# A nanobody against a haloacid dehalogenase

The site on this haloacid dehalogenase from *Tessaracoccus aquimaris* poses a mixed chemical problem. Exposed leucines lie among acidic and basic side chains, beside strands and loops with backbone groups available for hydrogen bonding. A binder has to cover the greasy patches without leaving those polar groups stranded.

Target: MFVYDLDGVITTRDTLTALIVERLRSRPGRALRAIPHAATRLFCRGAARHDRARAVVGHALAGLGLDEYERLAATVGARLGSDSRWIRRAVCERLRSRHAAGARIVIATASEELLVRALLEGAGVPFDLLSATTLGTGRSGLRVDDYRIGPRKATALLQAGVRIDEATFVTDSTTDLPTARLAASVELVGASRRTSAAFRRAGVAADEGQGTSRR

Starting nanobody: EVQLVESGGGLVQPGGSLRLSCAASGFTLSLYLMAWFRQAPGKEREGVSGIYSRSGTTYYADSVKGRFTISSDNAKNTVYLQMNSLRPEDTAVYYCARLDYYIRDLAYLNNAAYWGKGTLVTVSS

The two are predicted to dock like this:
Amino acid sequence: MFVYDLDGVITTRDTLTALIVERLRSRPGRALRAIPHAATRLFCRGAARHDRARAVVGHALAGLGLDEYERLAATVGARLGSDSRWIRRAVCERLRSRHAAGARIVIATASEELLVRALLEGAGVPFDLLSATTLGTGRSGLRVDDYRIGPRKATALLQAGVRIDEATFVTDSTTDLPTARLAASVELVGASRRTSAAFRRAGVAADEGQGTSRR
Amino acid sequence: EVQLVESGGGLVQPGGSLRLSCAASGFTLSLYLMAWFRQAPGKEREGVSGIYSRSGTTYYADSVKGRFTISSDNAKNTVYLQMNSLRPEDTAVYYCARLDYYIRDLAYLNNAAYWGKGTLVTVSS
Repeated sequence: MFVYDLDGVITTRDTLTALIVERLRSRPGRALRAIPHAATRLFCRGAARHDRARAVVGHALAGLGLDEYERLAATVGARLGSDSRWIRRAVCERLRSRHAAGARIVIATASEELLVRALLEGAGVPFDLLSATTLGTGRSGLRVDDYRIGPRKATALLQAGVRIDEATFVTDSTTDLPTARLAASVELVGASRRTSAAFRRAGVAADEGQGTSRR
Repeated sequence: EVQLVESGGGLVQPGGSLRLSCAASGFTLSLYLMAWFRQAPGKEREGVSGIYSRSGTTYYADSVKGRFTISSDNAKNTVYLQMNSLRPEDTAVYYCARLDYYIRDLAYLNNAAYWGKGTLVTVSS
């Protein structure tokens, strides 16, 4: 079994950020109100940084109905999924080869489920289970229900019955150390020397995957 | 608070029919995979059927395919399981569940974030 992160692994950049930028491009008042939350994230770490990221997402989604969000997510997801600058072709080819050989593919991401489903469809990426950030409804429209980043990514996979201890976890980021610590093995894709060193310092043995090409 | 309340279980003869209902509250049903599970005496709980009500995508275990139909009424925030051509091996406690992840294979219907208390279905002559 293989567990793949999305952003920085299957994609080259943060996909939820791309949706937020698209949402805010037509809403300058909301864009201005999001700046303090985005800026304060730079001075935070750990749980506080994740709380600030959640606040930026929540602010961007405020006032948005589900039908409207679904159209936005489908549009952005399809665009990114078909864009060769956004999709790591070598990673996707290796993922497809693994799935064709009978391996189960789980995708675990802090990006939002509807957005990611549209992206994966557009990129032709097979999977058996997707664990992604979930939305709920509130008085002001959509809100973030379960932001699956860092430790919460790991616990959400365990709650879904995913046998992480029997899996290879494919990642690029120290944000995923909580999941990586639970995995049978870790594969780093496109990781900087600093990220690789941080995994070693945390006692997580990691291998460079065949798809380490950034193309 | 998320709540799931099943109803419609009972005793039925082989070949009979039952309709189970799951009334959901505290969340928007169309944002999640909703599923039915069952647990027969001395057996592990197993996935029976699932629905993404917004897309209309449905899932069935091979043992119930063609006999059971999952449906939803989003206005009532309710999921249904129509069970036809019932067999003695369908005897189980049936649970409504909400899954907080997306699947393409029913084999991943082995755990859920939220469970109802269950409703007993007995198929016996």

All structures here are models, so every effect on binding is a prediction, not a measurement. Numbering runs sequentially along each chain, without an antibody scheme, and residues are the binder's unless labelled as the target's.

## CDR3 and the CDR2 arginine

The first design is D100->F + Y108->F, both in CDR3. D100 makes a backbone hydrogen bond to target R148, and Y108 lies against target R104 and D128. With this pair, predicted binding gets worse. F100 keeps the backbone bond and F108 adds target L129, but T28 loses its hydrogen bond to target T137. Removing aspartate's charge near an arginine may also cost something.

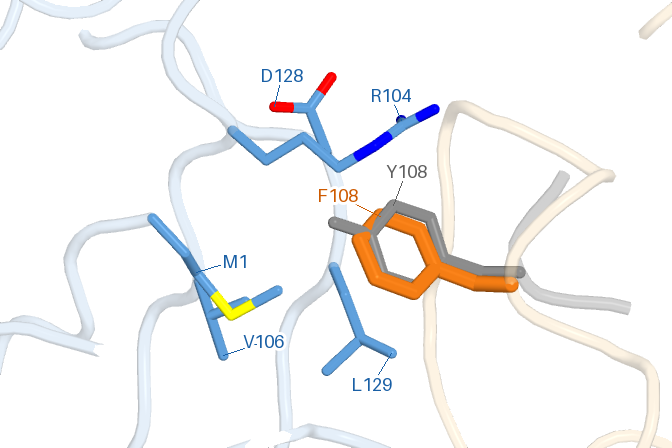
Y108->F beside target R104, D128 and L129, with the old side chain gray, the new one orange and the target blue. Each close-up shows one of several predicted models, with close polar atoms joined by dashes; the text counts only contacts that most of the models share.

In R54->S + R104->G, the binder's R54 starts out salt-bridged to target D67 and E70, while its R104 touches target F127 and pairs backbones with target D128. The change is predicted to make a much looser binder, with no reliable pose. Serine cannot replace the salt bridges, and glycine may slacken CDR3.

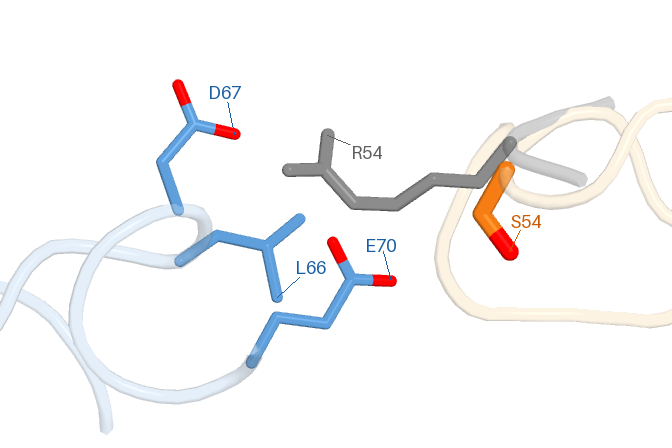
R54->S, overlaid on the earlier pose, near target L66, D67 and E70.

R98->H + Y102->N + R104->S alters three CDR3 residues. R98 grazes target D145, R104 meets target F127, and Y102 covers target E113, R117, F127 and L130. Together, the substitutions severely impair predicted binding. The placement becomes uncertain, but losing Y102's broad ring is a plausible cause.

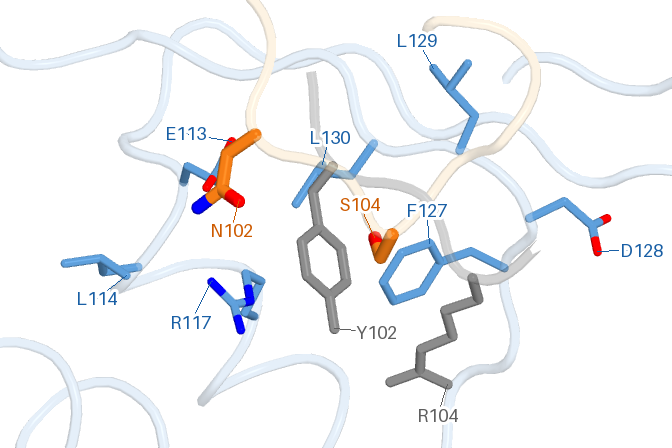
Y102->N + R104->S, overlaid on the earlier pose, near target E113, R117, F127 and L130.

In S55->D + I103->V, S55 has no stable partner and I103 rests on target L129. This variant is predicted to bind more avidly, and it becomes the working design. Valine keeps the leucine contact, while D55 forms a salt bridge with target R117, the likeliest source of the gain.

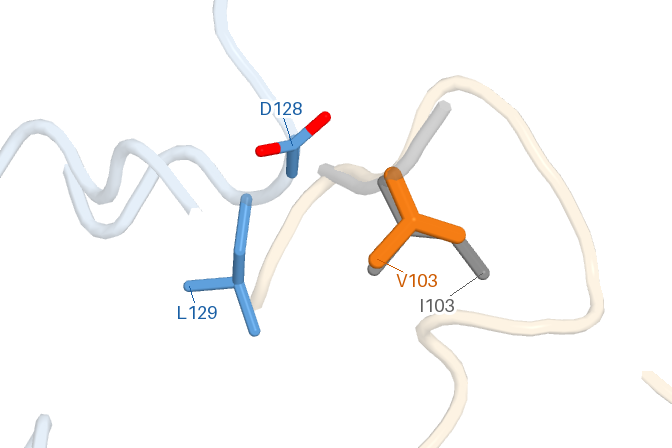
I103->V beside target D128 and L129.

## CDR1 and the target's strands

Next comes Y32->K + R104->T + D105->S. Y32 touches target T134 and hydrogen-bonds to target L135 and D145; R104 touches target F127, and D105 has no lasting contact. The computed outcome is positive for binding, and all three are carried forward. K32 salt-bridges target D145, and T104 hydrogen-bonds to the backbone of target F127 and D128. Either could help, while S105 finds no partner.

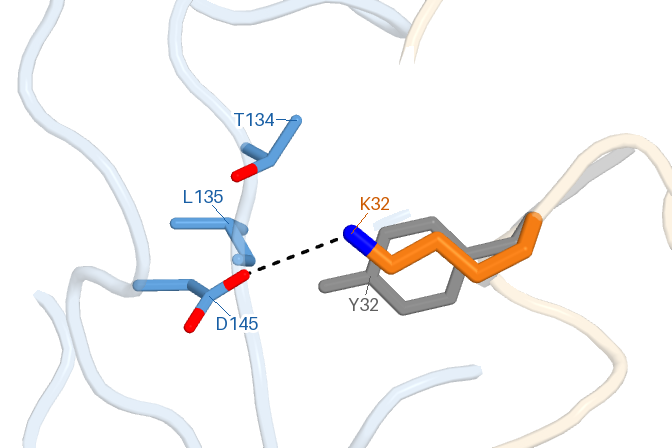
Y32->K near target T134, L135 and D145.

R54->N + D100->Q + Y101->I replaces the arginine facing target D67 and E70, the aspartate by target R148, and a ring lying on target L129 and A160. Adding these is expected to make binding far weaker. No convincing pose emerges, though the two lost charges are reasonable suspects.

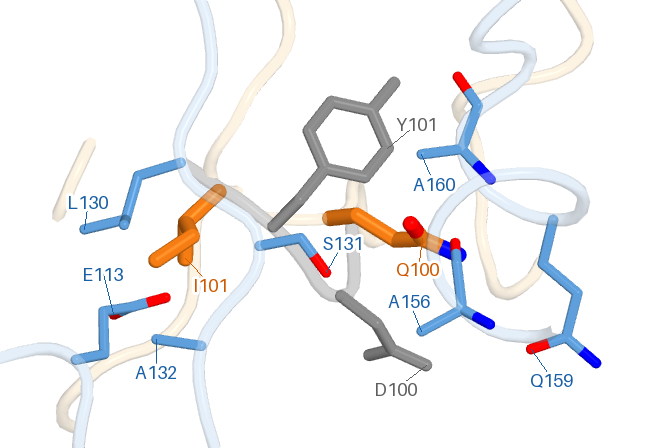
D100->Q + Y101->I, overlaid on the earlier pose, near target L130, S131 and A160.

L31->Q + T57->D + Y101->F touches all three CDRs. L31 sits against target L66 and G136, T57 skims target R117, and Y101 covers target L129 and A160. Here modelled binding gets much worse, and the pose is unresolved. Glutamine may suit the nonpolar patch poorly, but its effect is not isolated.

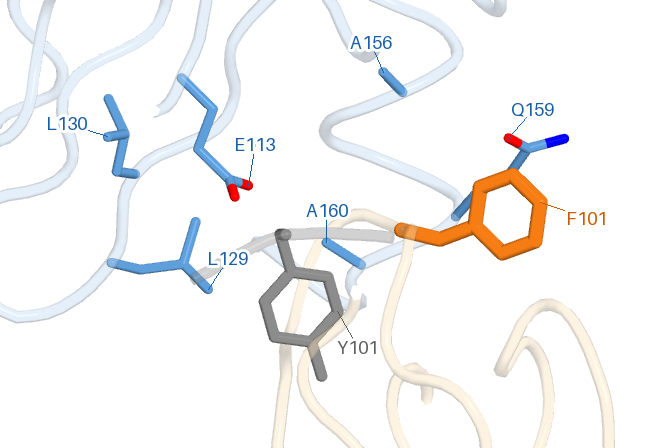
Y101->F, overlaid on the earlier pose, near target L129, L130 and A160.

In S30->Y + Y102->K, S30 only brushes target L66, whereas Y102 both contacts and hydrogen-bonds to target R117. The pair is predicted to make a far looser binder than the working design. The model cannot place it securely; lysine would put a positive charge beside that arginine, and Y30 may add crowding.

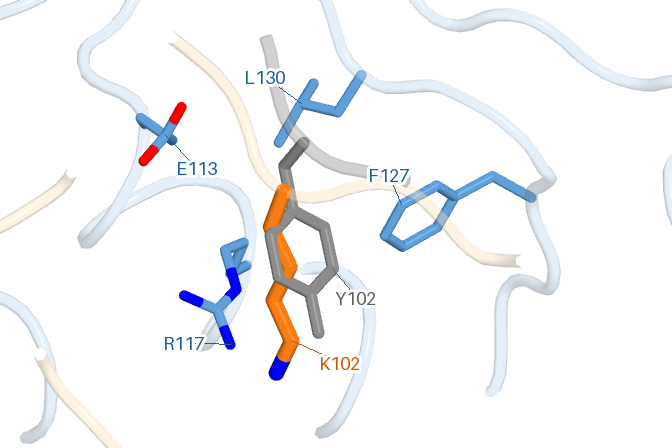
Y102->K, overlaid on the earlier pose, among target E113, R117, F127 and L130.

## The charged rim and the CDR3 core

K32->Y + D55->S + V103->S changes the partners of target D145, R117 and L129, respectively. In this binder, the combination sharply impairs predicted binding and leaves no trustworthy pose. Since the starting nanobody docks with Y32 and S55, I suspect the polar serine against target L129, compounded by two lost salt bridges.

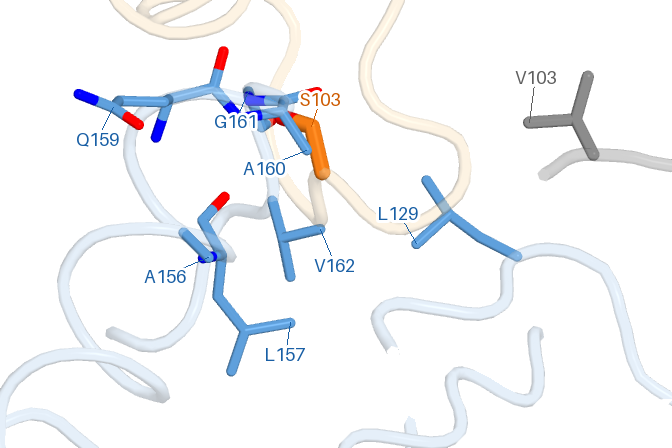
V103->S, overlaid on the earlier pose, near target L129, A160 and V162.

In D100->R + Y108->H, D100 neighbours target R148, and Y108 spans target R104, D128 and L129. The variant is expected to bind much less avidly. Its position is undetermined, but repulsion between R100 and target R148 would make chemical sense.

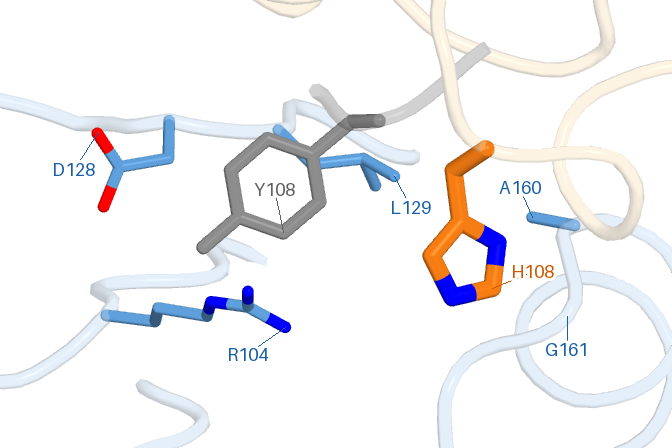
Y108->H, overlaid on the earlier pose, near target R104, D128 and L129.

K32->L + R54->N + D55->G removes the side chains that salt-bridge target D145, D67, E70 and R117. Against the working design, the computed result is negative for binding. N54 still hydrogen-bonds to target E70, but L32 and G55 make no persistent contact, so lost charge pairing probably explains the decline.

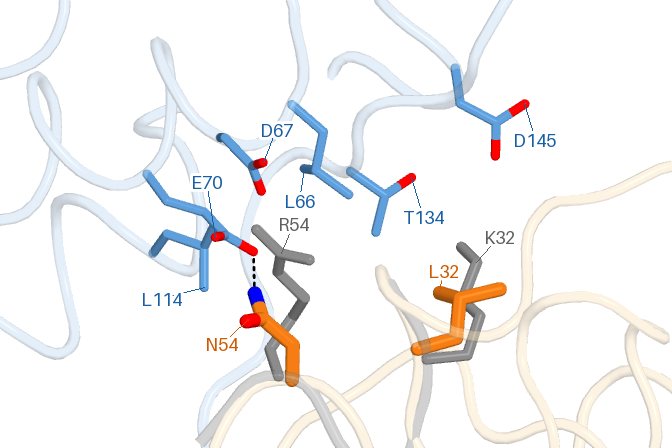
K32->L + R54->N near target D67, E70 and D145.

Y102->M + N111->S replaces the ring between target E113, R117 and F127, plus an asparagine that lightly touches the target around A160. Adding both is expected to weaken binding. M102 keeps the backbone bond to target L130, yet loses target F127 and the hydrogen bond to target R117. Methionine seems only a partial stand-in, although S111 could contribute.

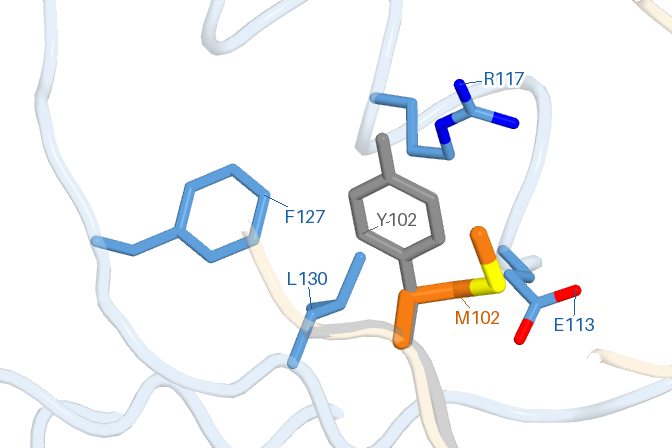
Y102->M among target E113, R117, F127 and L130.

D100->F + Y108->P returns to the residues beside target R148 and target D128. When it comes to this pair, predicted binding gets far worse, with no dependable pose. The earlier F100 design, on a different background, still docked, so proline may be distorting the loop.

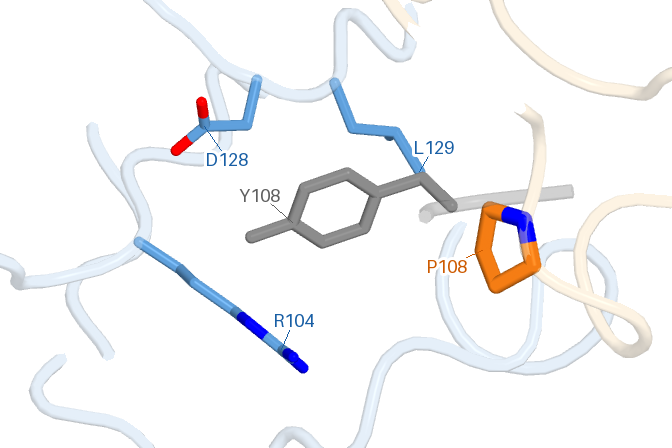
Y108->P, overlaid on the earlier pose, near target R104, D128 and L129.

In Y52->F + D100->V, Y52 hydrogen-bonds to target E113 and lies against target L114 and R117, while D100 bonds to target R148. These substitutions greatly loosen modelled binding, and the pose is again uncertain. The missing hydroxyl and the missing charge are both candidates.

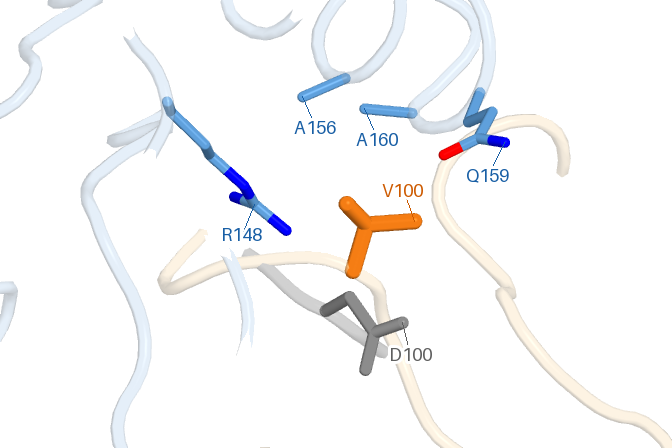
D100->V, overlaid on the earlier pose, near target R148, A156 and A160.

## The flanks of CDR3 and CDR1

Y101->V + Y108->S removes one ring from target L129 and A160, and another from target R104, D128 and L129. This has essentially no effect on predicted binding, and the working design stays. V101 keeps both contacts and adds target S131, while S108 hydrogen-bonds to the backbone of target D128. Neither ring appears essential, so earlier losses involving them may owe more to the accompanying substitutions.

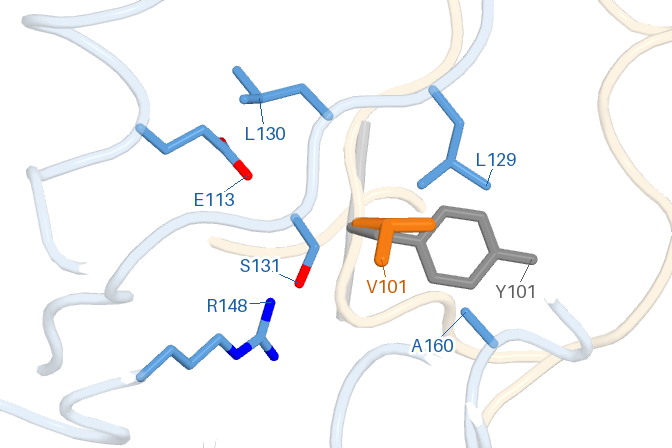
Y101->V near target L129, S131 and A160.

L29->F + L33->I changes two CDR1 residues with no sustained target contact. The variant is predicted to bind more avidly, and it becomes the working design. Neither new side chain engages the target. T28 gains a hydrogen bond to the backbone of target T137, Y52 switches its bond from target E113 to R117, and L31 leaves target G136. The loop may be better supported, but the contacts do not clearly explain the gain.

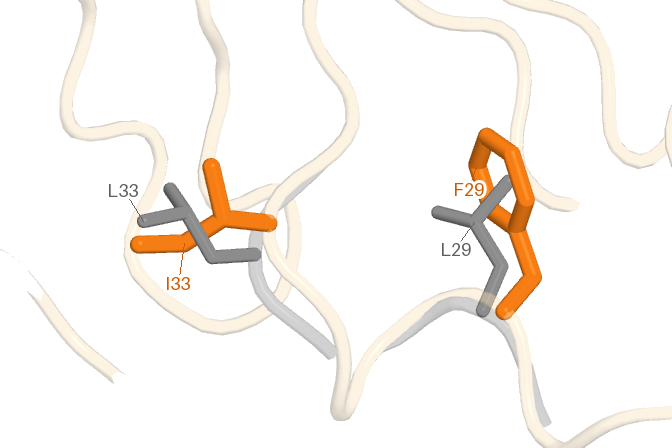
L29->F + L33->I, with no target residue close enough to draw.

In T28->I + Y101->L, T28 hydrogen-bonds to target T137 and Y101 rests on target L129 and A160. The computed outcome is flat for binding, so neither is kept. I28 meets target L135 and G136, and L101 adds target L130 and S131, but K32 loses its salt bridge and approaches the like charge of target R148. Added packing seems to offset lost polar contacts.

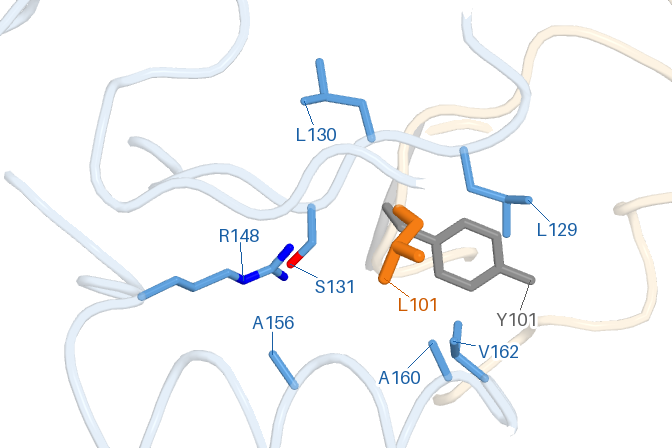
Y101->L near target L129, L130, S131 and A160.

## What the site asks of a binder

The best design combines L29->F + Y32->K + L33->I + S55->D + I103->V + R104->T + D105->S. It has a confidently modelled interface and is predicted to bind far better than the start.

Final nanobody: EVQLVESGGGLVQPGGSLRLSCAASGFTFSLKIMAWFRQAPGKEREGVSGIYSRDGTTYYADSVKGRFTISSDNAKNTVYLQMNSLRPEDTAVYYCARLDYYVTSLAYLNNAAYWGKGTLVTVSS

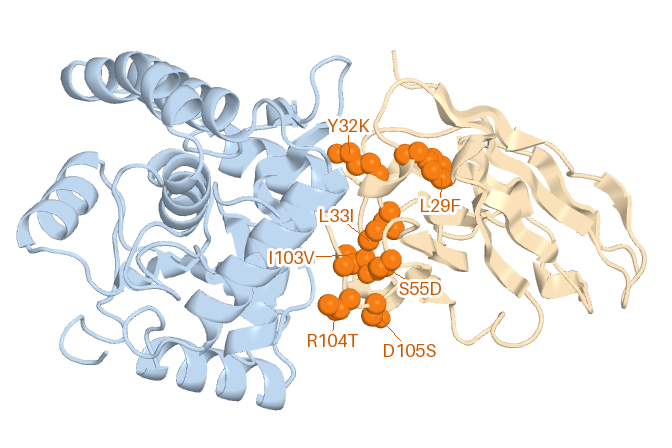
The final complex, with the target pale blue, the binder pale orange and the substituted side chains as orange spheres.

Because substitutions always came in groups, the preferences at single positions are inferences. The predictions favor a CDR3 that bonds to the backbone of target F127, D128 and L130, with tyrosine at 102, a nonpolar residue at 103 against target L129, and threonine at 104. Around it they favor matched charges: R54 for target D67 and E70, D55 for target R117, and K32 for target D145. Keeping L31, Y52 and D100 also looks prudent; every design replacing D100 fares worse, although its modelled bond uses the backbone.

Position 101 can accommodate valine or leucine, 108 can take serine, and the F29 and I33 pair seems to help indirectly. The models argue against positive charge at 100 or 102, serine at 103, proline at 108, and stripping away the salt bridges.